# Substitutions in a nanobody directed at a Sphingomonadaceae DUF3617 family protein

Target sequence: MAVMLAATLLGPALASAMPPVRDAVLPRLAVLGRIQPGLWALRDREPDGRTRQQCIVDPDMFVQLAHPGPRCQRFVIDDQPVTGTVHYSCPGAGHGRTTIRLETPALIQIDSQGVTAGAPFSMAVEGRRLGDCPAAGRRRR

Starting nanobody, numbered sequentially along the chain: EVQLVESGGGLVQAGGSLRLSCVASGITIEDNAMAWYRQPPGNERDWVATIWFGFTSYADSVKGRFTVSRDNAKNTLYLQMNSLEPEDTATYYCWDNKNKIWGQGTLVTVSS

In silico complex, binder last:
């Protein structure tokens, strides 16, 4: 049976000339390269914060939690080994500014704010890695 | 200690103008998405305008008549309201989206 491979982080292409490849999205922030893909628990840090689980095949997905879907245009604001800030722009849908802070390779803090459909949004999320993503379509028994 | 305080509301005739101010203290608003909301009498609070860095956006009902701006040196958010209509009658609130803080509100009454 097909073995579900753990999603691996592709090394960033930090060359001055950006590759024209539209199908592959490489992490731009150093902090994203330190985060393991897998199944993550995402907890809102607000009072009575809800927790959900999400399979994160690419840590780049943490940048746009408020605008899920195709990777939007990115502008790096600050790029440190364990913290990074990026502004992203999704024409027609909005834009945001996300800060990711790595506490451990399996524990991160995500702060994002911006606009969606013109109105403001904000989120403050704690992510904890639970393990590997479940095998999709895996029938077992 | 952290406050948003609106001012500039009042009674104005239709077609008139008002400028609302929202002074922030205890926080710096420069990097935050800031917004104006309004609550018409007997209704829910409605979004009016957003400013974040250089980006601004407006509810359809106020586009072309209202302008949101801010002065980062004064830590103050503004709403310039022109061509006021009776339907603009509401309590106007300043919102700091990052810190999730409302101001106390300022009443605008537009008479016909």
């Amino acid at each position: 049976m097909a073995v579900m491979l753990a999603a691996t982080l592709l090394g960033p292409a930090l060359a001055s000339a950006m590759p024209p490849v539209r199908d592959a999205v490489l992490p731009r922030l150093a902090v994203l390269g330190r985060i393991q893909p897998g199944l993550w628990a995402l907890r809102d840090r607000e009072p009575d914060g809800r927790t959900r689980q999400q399979c994160i095949v690419d840590p780049d997905m943490f940048v746009q939690l408020a605008h899920p879907g195709p990777r939007c245009q990115r502008f790096v604001i600050d790029d440190q080994p364990v913290t990074g800030t990026v502004h992203y722009s999704c024409p027609g849908a909005g834009h945001g500014r996300t800060t990711i802070r790595l506490e451990t390779p399996a524990l991160i803090q995500i702060d994002s704010q911006g606009v969606t459909a013109g109105a403001p949004f904000s989120m403050a999320v704690e992510g904890r890695r639970l393990g590997d993503c479940p095998a999709a379509g895996r029938r077992r028994r | 200690e952290v406050q948003l305080v609106e001012s500039g509301g009042g009674l104005v005739q239709a077609g008139g103008s008002l400028r609302l101010s929202c002074v922030a203290s205890g926080i710096t608003i420069e990097d935050n998405a800031m917004a104006w909301y309004r609550q018409p009498p007997g209704n829910e609070r409605d979004w009016v305008a957003t400013i974040w860095f250089g980006f601004t956006s407006y509810a359809d009902s106020v586009k072309g008549r209202f302008t949101v701006s801010r002065d980062n040196a004064k830590n103050t958010l503004y709403l310039q309201m022109n061509s006021l209509e009776p339907e603009d009658t509401a309590t106007y609130y300043c919102w700091d989206n990052k810190n999730k803080i409302w101001g106390q509100g300022t009443l605008v009454t537009v008479s016909s």

All structures and binding outcomes described here were predicted by computation, and none was measured.

## 1. S57H

The first variant carried S57H in CDR2, where serine had touched target G118 and hydrogen-bonded to its backbone. The substitution was predicted to benefit binding and became the current lead. Histidine gave up the hydrogen bond but lay against both V115 and G118, probably covering more target surface with its ring.

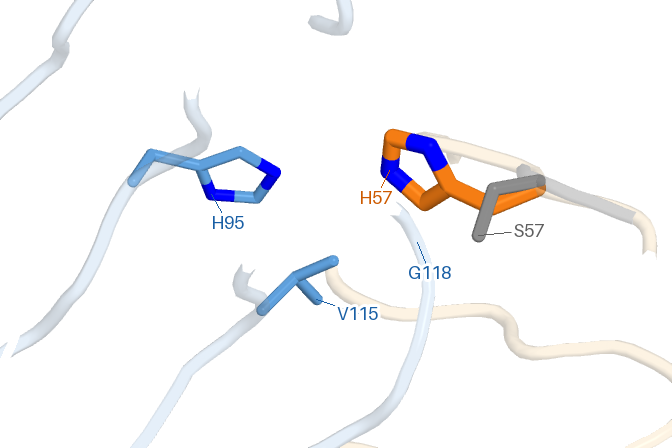
S57H beside target V115 and G118, with the old side chain gray, the new one orange and target residues blue. Dashes in these pictures mark polar contacts in a single prediction; the text goes by what most predictions agree on, which may be fewer bonds.

## 2. W52I

W52I replaced a CDR2 tryptophan that spanned target H87, H95, G96, R97, Q113 and G114. The computed consequence was a gain in binding, and the substitution was kept. Isoleucine touched only Q113 and G114, so the bulky indole may have fitted awkwardly despite its reach.

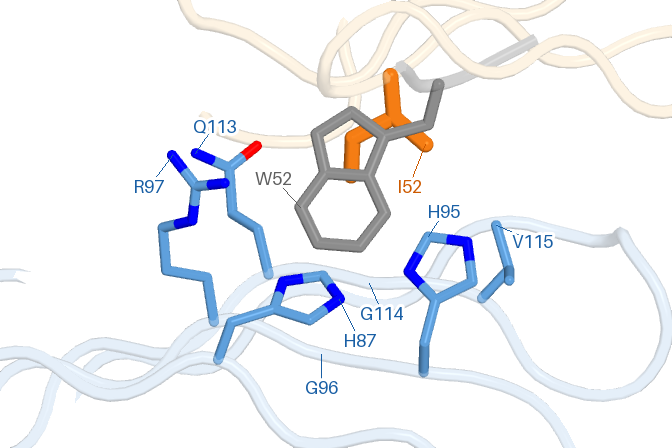
W52I with target H87, H95, G96, R97, Q113 and G114.

## 3. W95L

In CDR3, W95L removed a tryptophan that only grazed target P120. Predicted binding became stronger, and the variant took the lead. Leucine made no persistent target contact. Elsewhere, binder D31 gained a backbone hydrogen bond to target Q113, while binder I52, F53 and N97 lost some packing. These changes do not readily explain the improvement.

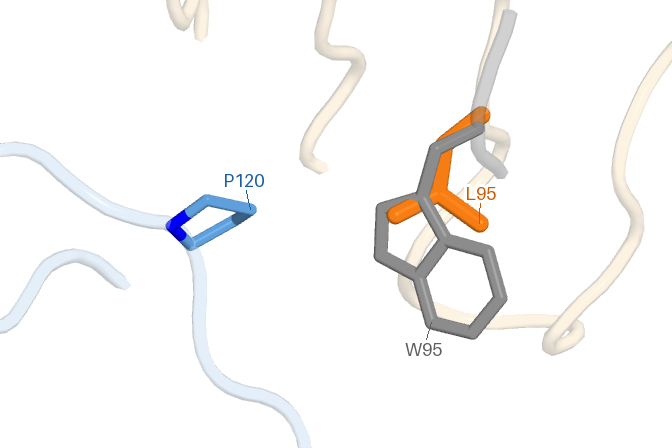
W95L near target P120.

## 4. F53N

F53N exchanged a CDR2 phenylalanine resting on target R97 and Q113 for a small amide. It was judged likely to impair binding and was discarded. Asparagine hydrogen-bonded to target R97, but the nanobody shifted, making new contacts through D31, A33 and Y37 and losing others with target Q113, A119 and P120. In this background, the new interactions apparently did not repay the losses.

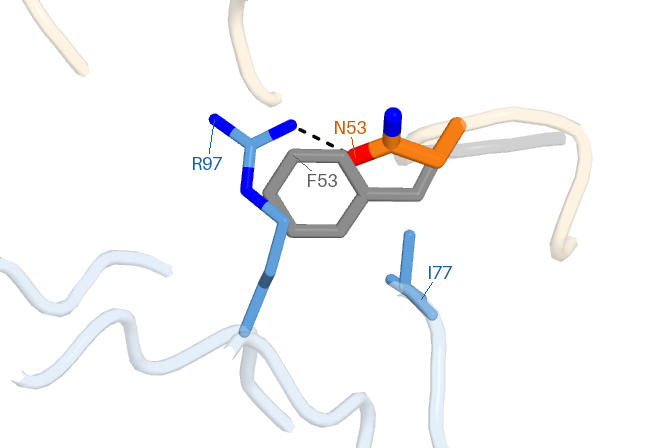
F53N with target I77 and R97.

## 5. A33V and N97F

This variant combined A33V in CDR1 with N97F in CDR3. The alanine's backbone had hydrogen-bonded to target Q113, and the asparagine had touched target P120. The modelled result was a gain, and both were carried forward.

The nanobody settled differently, with valine against target R97 and Q113. Phenylalanine covered target Q113, G114, V115 and P120 and formed a backbone hydrogen bond to S122. Binder D31 switched its bond to target R97, and framework Y37 engaged target G118 and P120 as A35 and W47 lost contacts. Added nonpolar packing plausibly helped, although neither substitution can be credited alone.

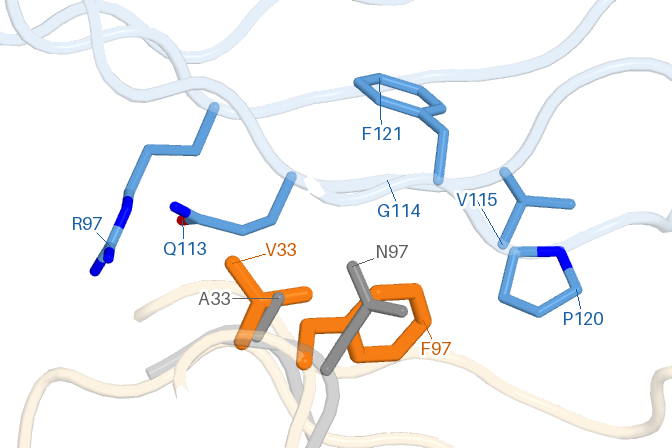
A33V and N97F with target R97, Q113, G114, V115 and P120.

## 6. F55I

F55I altered a CDR2 phenylalanine lying against target F75 and H87. It made predicted binding much weaker and was rejected. Isoleucine retained H87 but not F75, suggesting that a flat ring was needed to reach both aromatic partners.

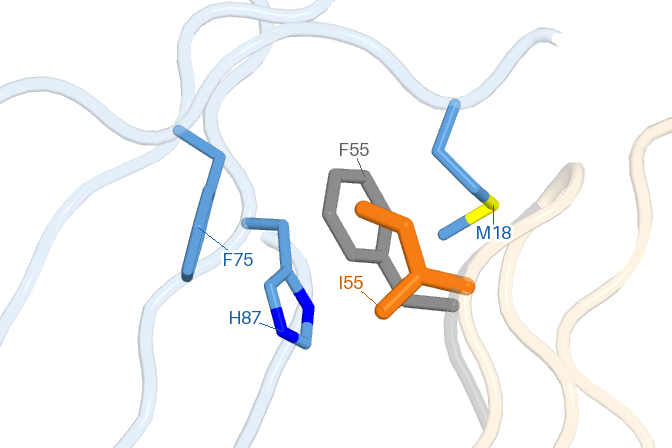
F55I with target F75 and H87.

## 7. H57T

Binder H57, which by now packed against target H87 and H95 and hydrogen-bonded to H87, was changed by H57T. This was expected to be highly detrimental, and histidine stayed. No reliable binding arrangement emerged. Threonine was presumably too short to replace a ring offering both a flat face and a polar edge.

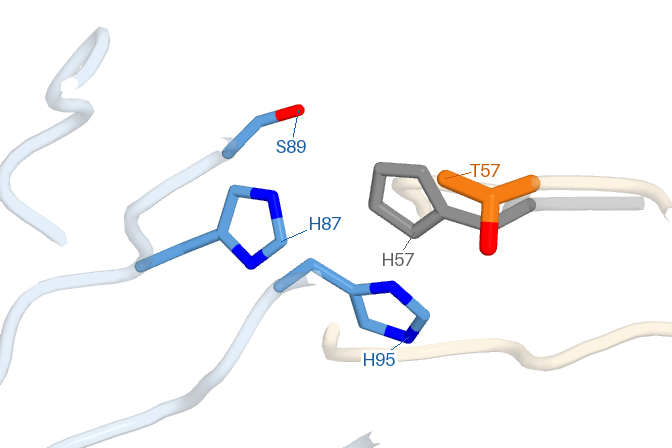
H57T with target H87, S89 and H95.

## 8. F53N

F53N was introduced into the current lead, where the phenylalanine now touched target I77 and R97. The predicted effect was a gain, and the substitution was adopted. Asparagine preserved the I77 contact and added a hydrogen bond to R97. Unlike in variant 4, the nanobody did not shift, perhaps because the substitutions at binder positions 33 and 97 had already placed it suitably.

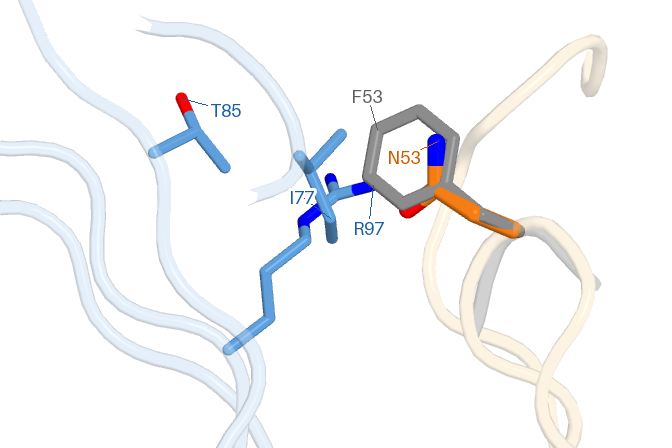
F53N with target I77, T85 and R97.

## 9. K100N

K100N removed a CDR3 lysine that formed a salt bridge with target E46 and touched S122. Computed binding was about the same, and the current lead was retained. Asparagine made no lasting contact, implying that the salt bridge contributed little, as is common for ion pairs exposed to water.

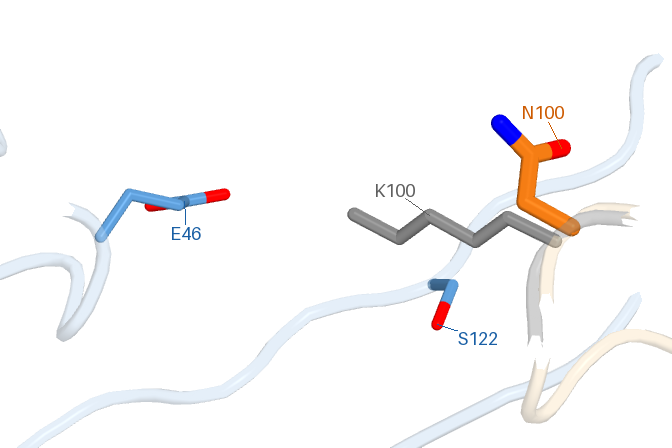
K100N with target E46 and S122.

## 10. F55V

F55V placed a small, branched residue where phenylalanine met target F75 and H87. It appeared likely to harm binding severely and was set aside. The complex could not be modelled with confidence, and valine probably left too much of this aromatic patch uncovered.

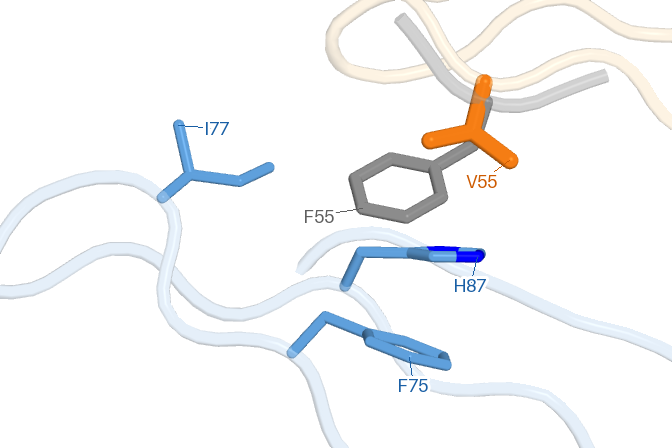
F55V, overlaid on the earlier complex, with target F75, I77 and H87.

## 11. V33Y

V33Y enlarged the CDR1 valine that sat against target R97 and Q113. A large loss of binding was predicted, so valine remained. Tyrosine additionally reached target H95, G96 and G114, and binder F55 gained contact with target I77. However, binder I52 lost target H87 and G96, and N53 lost I77. The ring seems to have crowded CDR2 out of its own contacts.

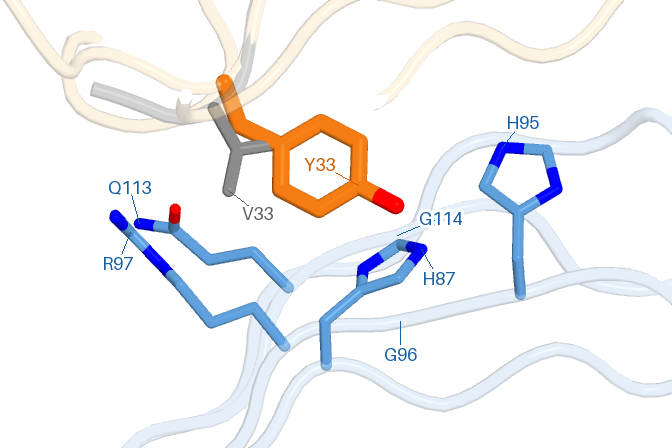
V33Y with target H95, G96, R97, Q113 and G114.

## 12. F55D

F55D substituted a carboxylate for the ring contacting target F75 and H87. It made expected binding far weaker and was not kept. No dependable complex was obtained, consistent with a short, charged side chain being ill suited to an aromatic surface.

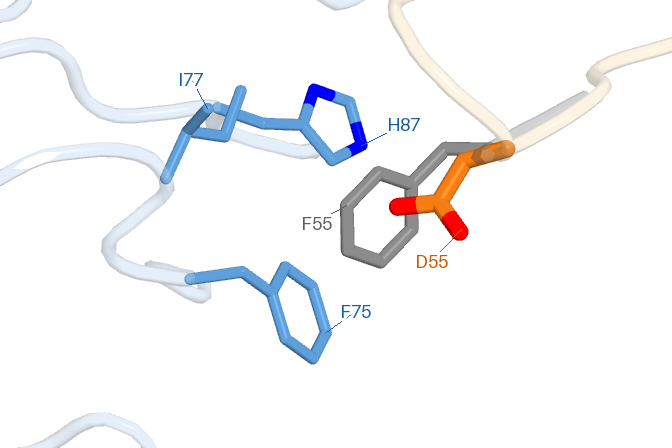
F55D, overlaid on the earlier complex, with target F75, I77 and H87.

## 13. F55L

F55L offered leucine in place of the phenylalanine on target F75 and H87. Relative to the current lead, it was predicted to be detrimental and was dropped, although it cost less than the other replacements here. Like isoleucine, leucine held only H87. Its branch point, farther from the backbone, may have mimicked phenylalanine better, but hydrophobicity alone seemed insufficient.

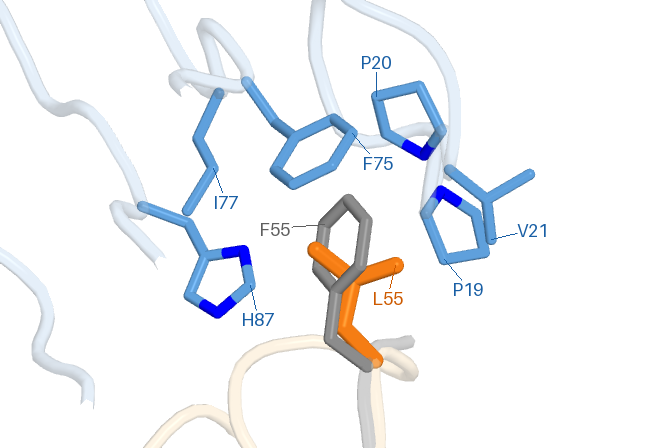
F55L with target F75, I77 and H87.

## 14. F97Y

F97Y added a hydroxyl to the CDR3 ring that covered target Q113, G114 and P120, at a residue whose backbone bonded to target S122. The computed outcome was a large loss, and phenylalanine was retained. Tyrosine kept the packing and hydrogen-bonded to the G114 backbone, but the S122 bond disappeared, as did that between binder Y37 and target G118. Accommodating the hydroxyl may have pulled both out of alignment.

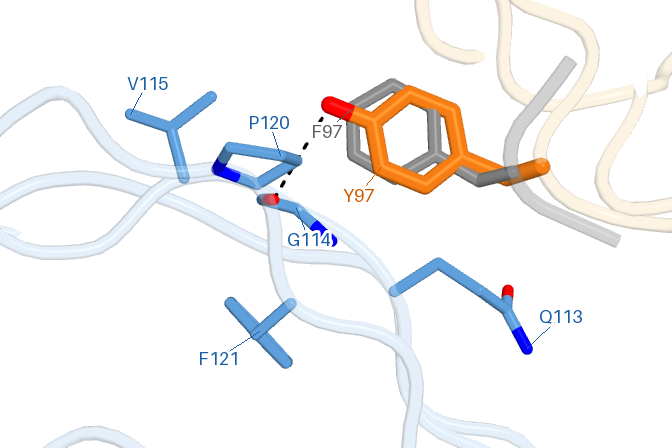
F97Y with target Q113, G114, V115 and P120.

## 15. D31E and F97Q

D31E lengthened a CDR1 residue whose backbone bonded to target R97, while F97Q removed the ring on target Q113, G114 and P120. Together they made predicted binding much weaker, and neither was kept.

Glutamate preserved the backbone bond. Glutamine kept its backbone bond to target S122 and added bonds to the G114 and F121 backbones, but lost P120. Binder K98 gained contact with target Q113, while Y37 again lost its G118 bond. The resemblance to F97Y suggests that polarity at binder position 97 was costly, though D31E may have contributed.

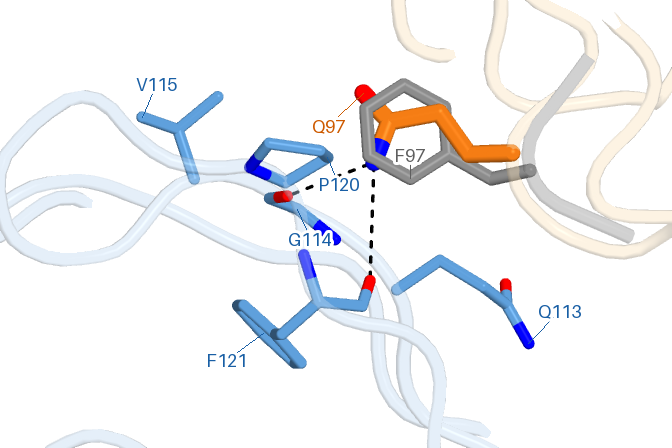
F97Q with target Q113, G114, P120 and F121.

## 16. K100R

K100R conserved the charge of the lysine that paired with target E46 and touched S122. It was likely to be neutral for binding, and lysine stayed. Arginine maintained both interactions and added a hydrogen bond to the S122 backbone. Together with K100N, this suggested that the position had little influence.

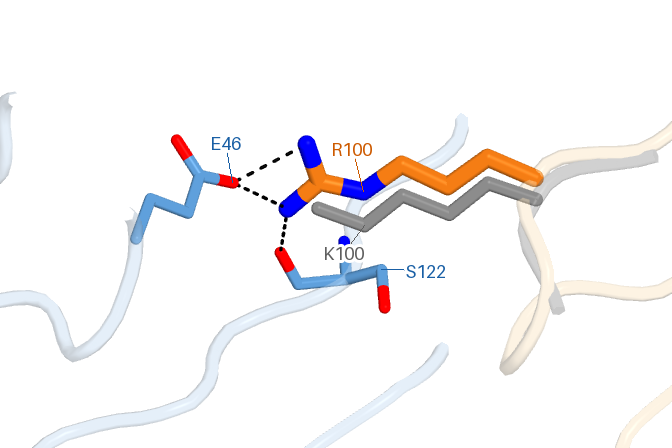
K100R with target E46 and S122.

## The resulting design and the target's preferences

The best design was variant 8, carrying A33V, W52I, F53N, H57 in place of serine, W95L and N97F. It had a confidently modelled interface and was predicted to bind far better than the starting nanobody.

Its sequence was: EVQLVESGGGLVQAGGSLRLSCVASGITIEDNVMAWYRQPPGNERDWVATIINGFTHYADSVKGRFTVSRDNAKNTLYLQMNSLEPEDTATYYCLDFKNKIWGQGTLVTVSS

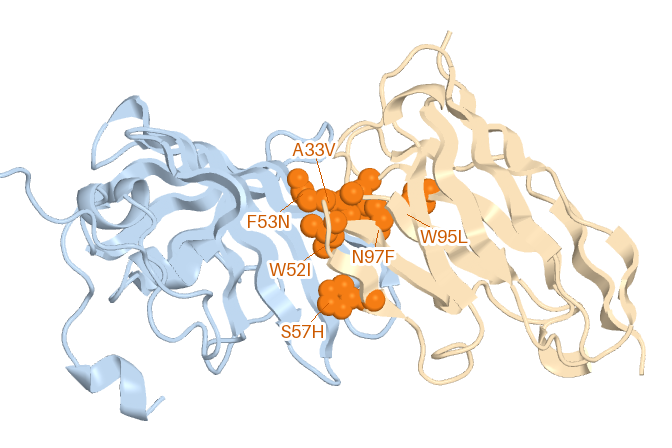
The whole complex, with the target pale blue, the nanobody pale orange and the substituted side chains as orange spheres.

The predictions favored three binder rings against the target's strands: F55 on F75 and H87, H57 on H87 and H95, and F97 on Q113, G114 and P120. They also favored compact hydrophobic residues at binder positions 33, 52 and 95, which finally met target R97 and Q113, H87 to R97, and P120, respectively. Asparagine at binder position 53 suited target R97, but only after positions 33 and 97 had changed. Framework Y37, W47 and T50 supported the modelled interface but were not varied, and position 100 tolerated both a charged and a neutral replacement.

The predictions argued against aliphatic or acidic residues at binder position 55, small hydroxyl-bearing residues at 57, bulky aromatics at 33 and 52, and polar groups at 97. Additional contacts or hydrogen bonds were no guarantee of better predicted binding when neighboring interactions were lost.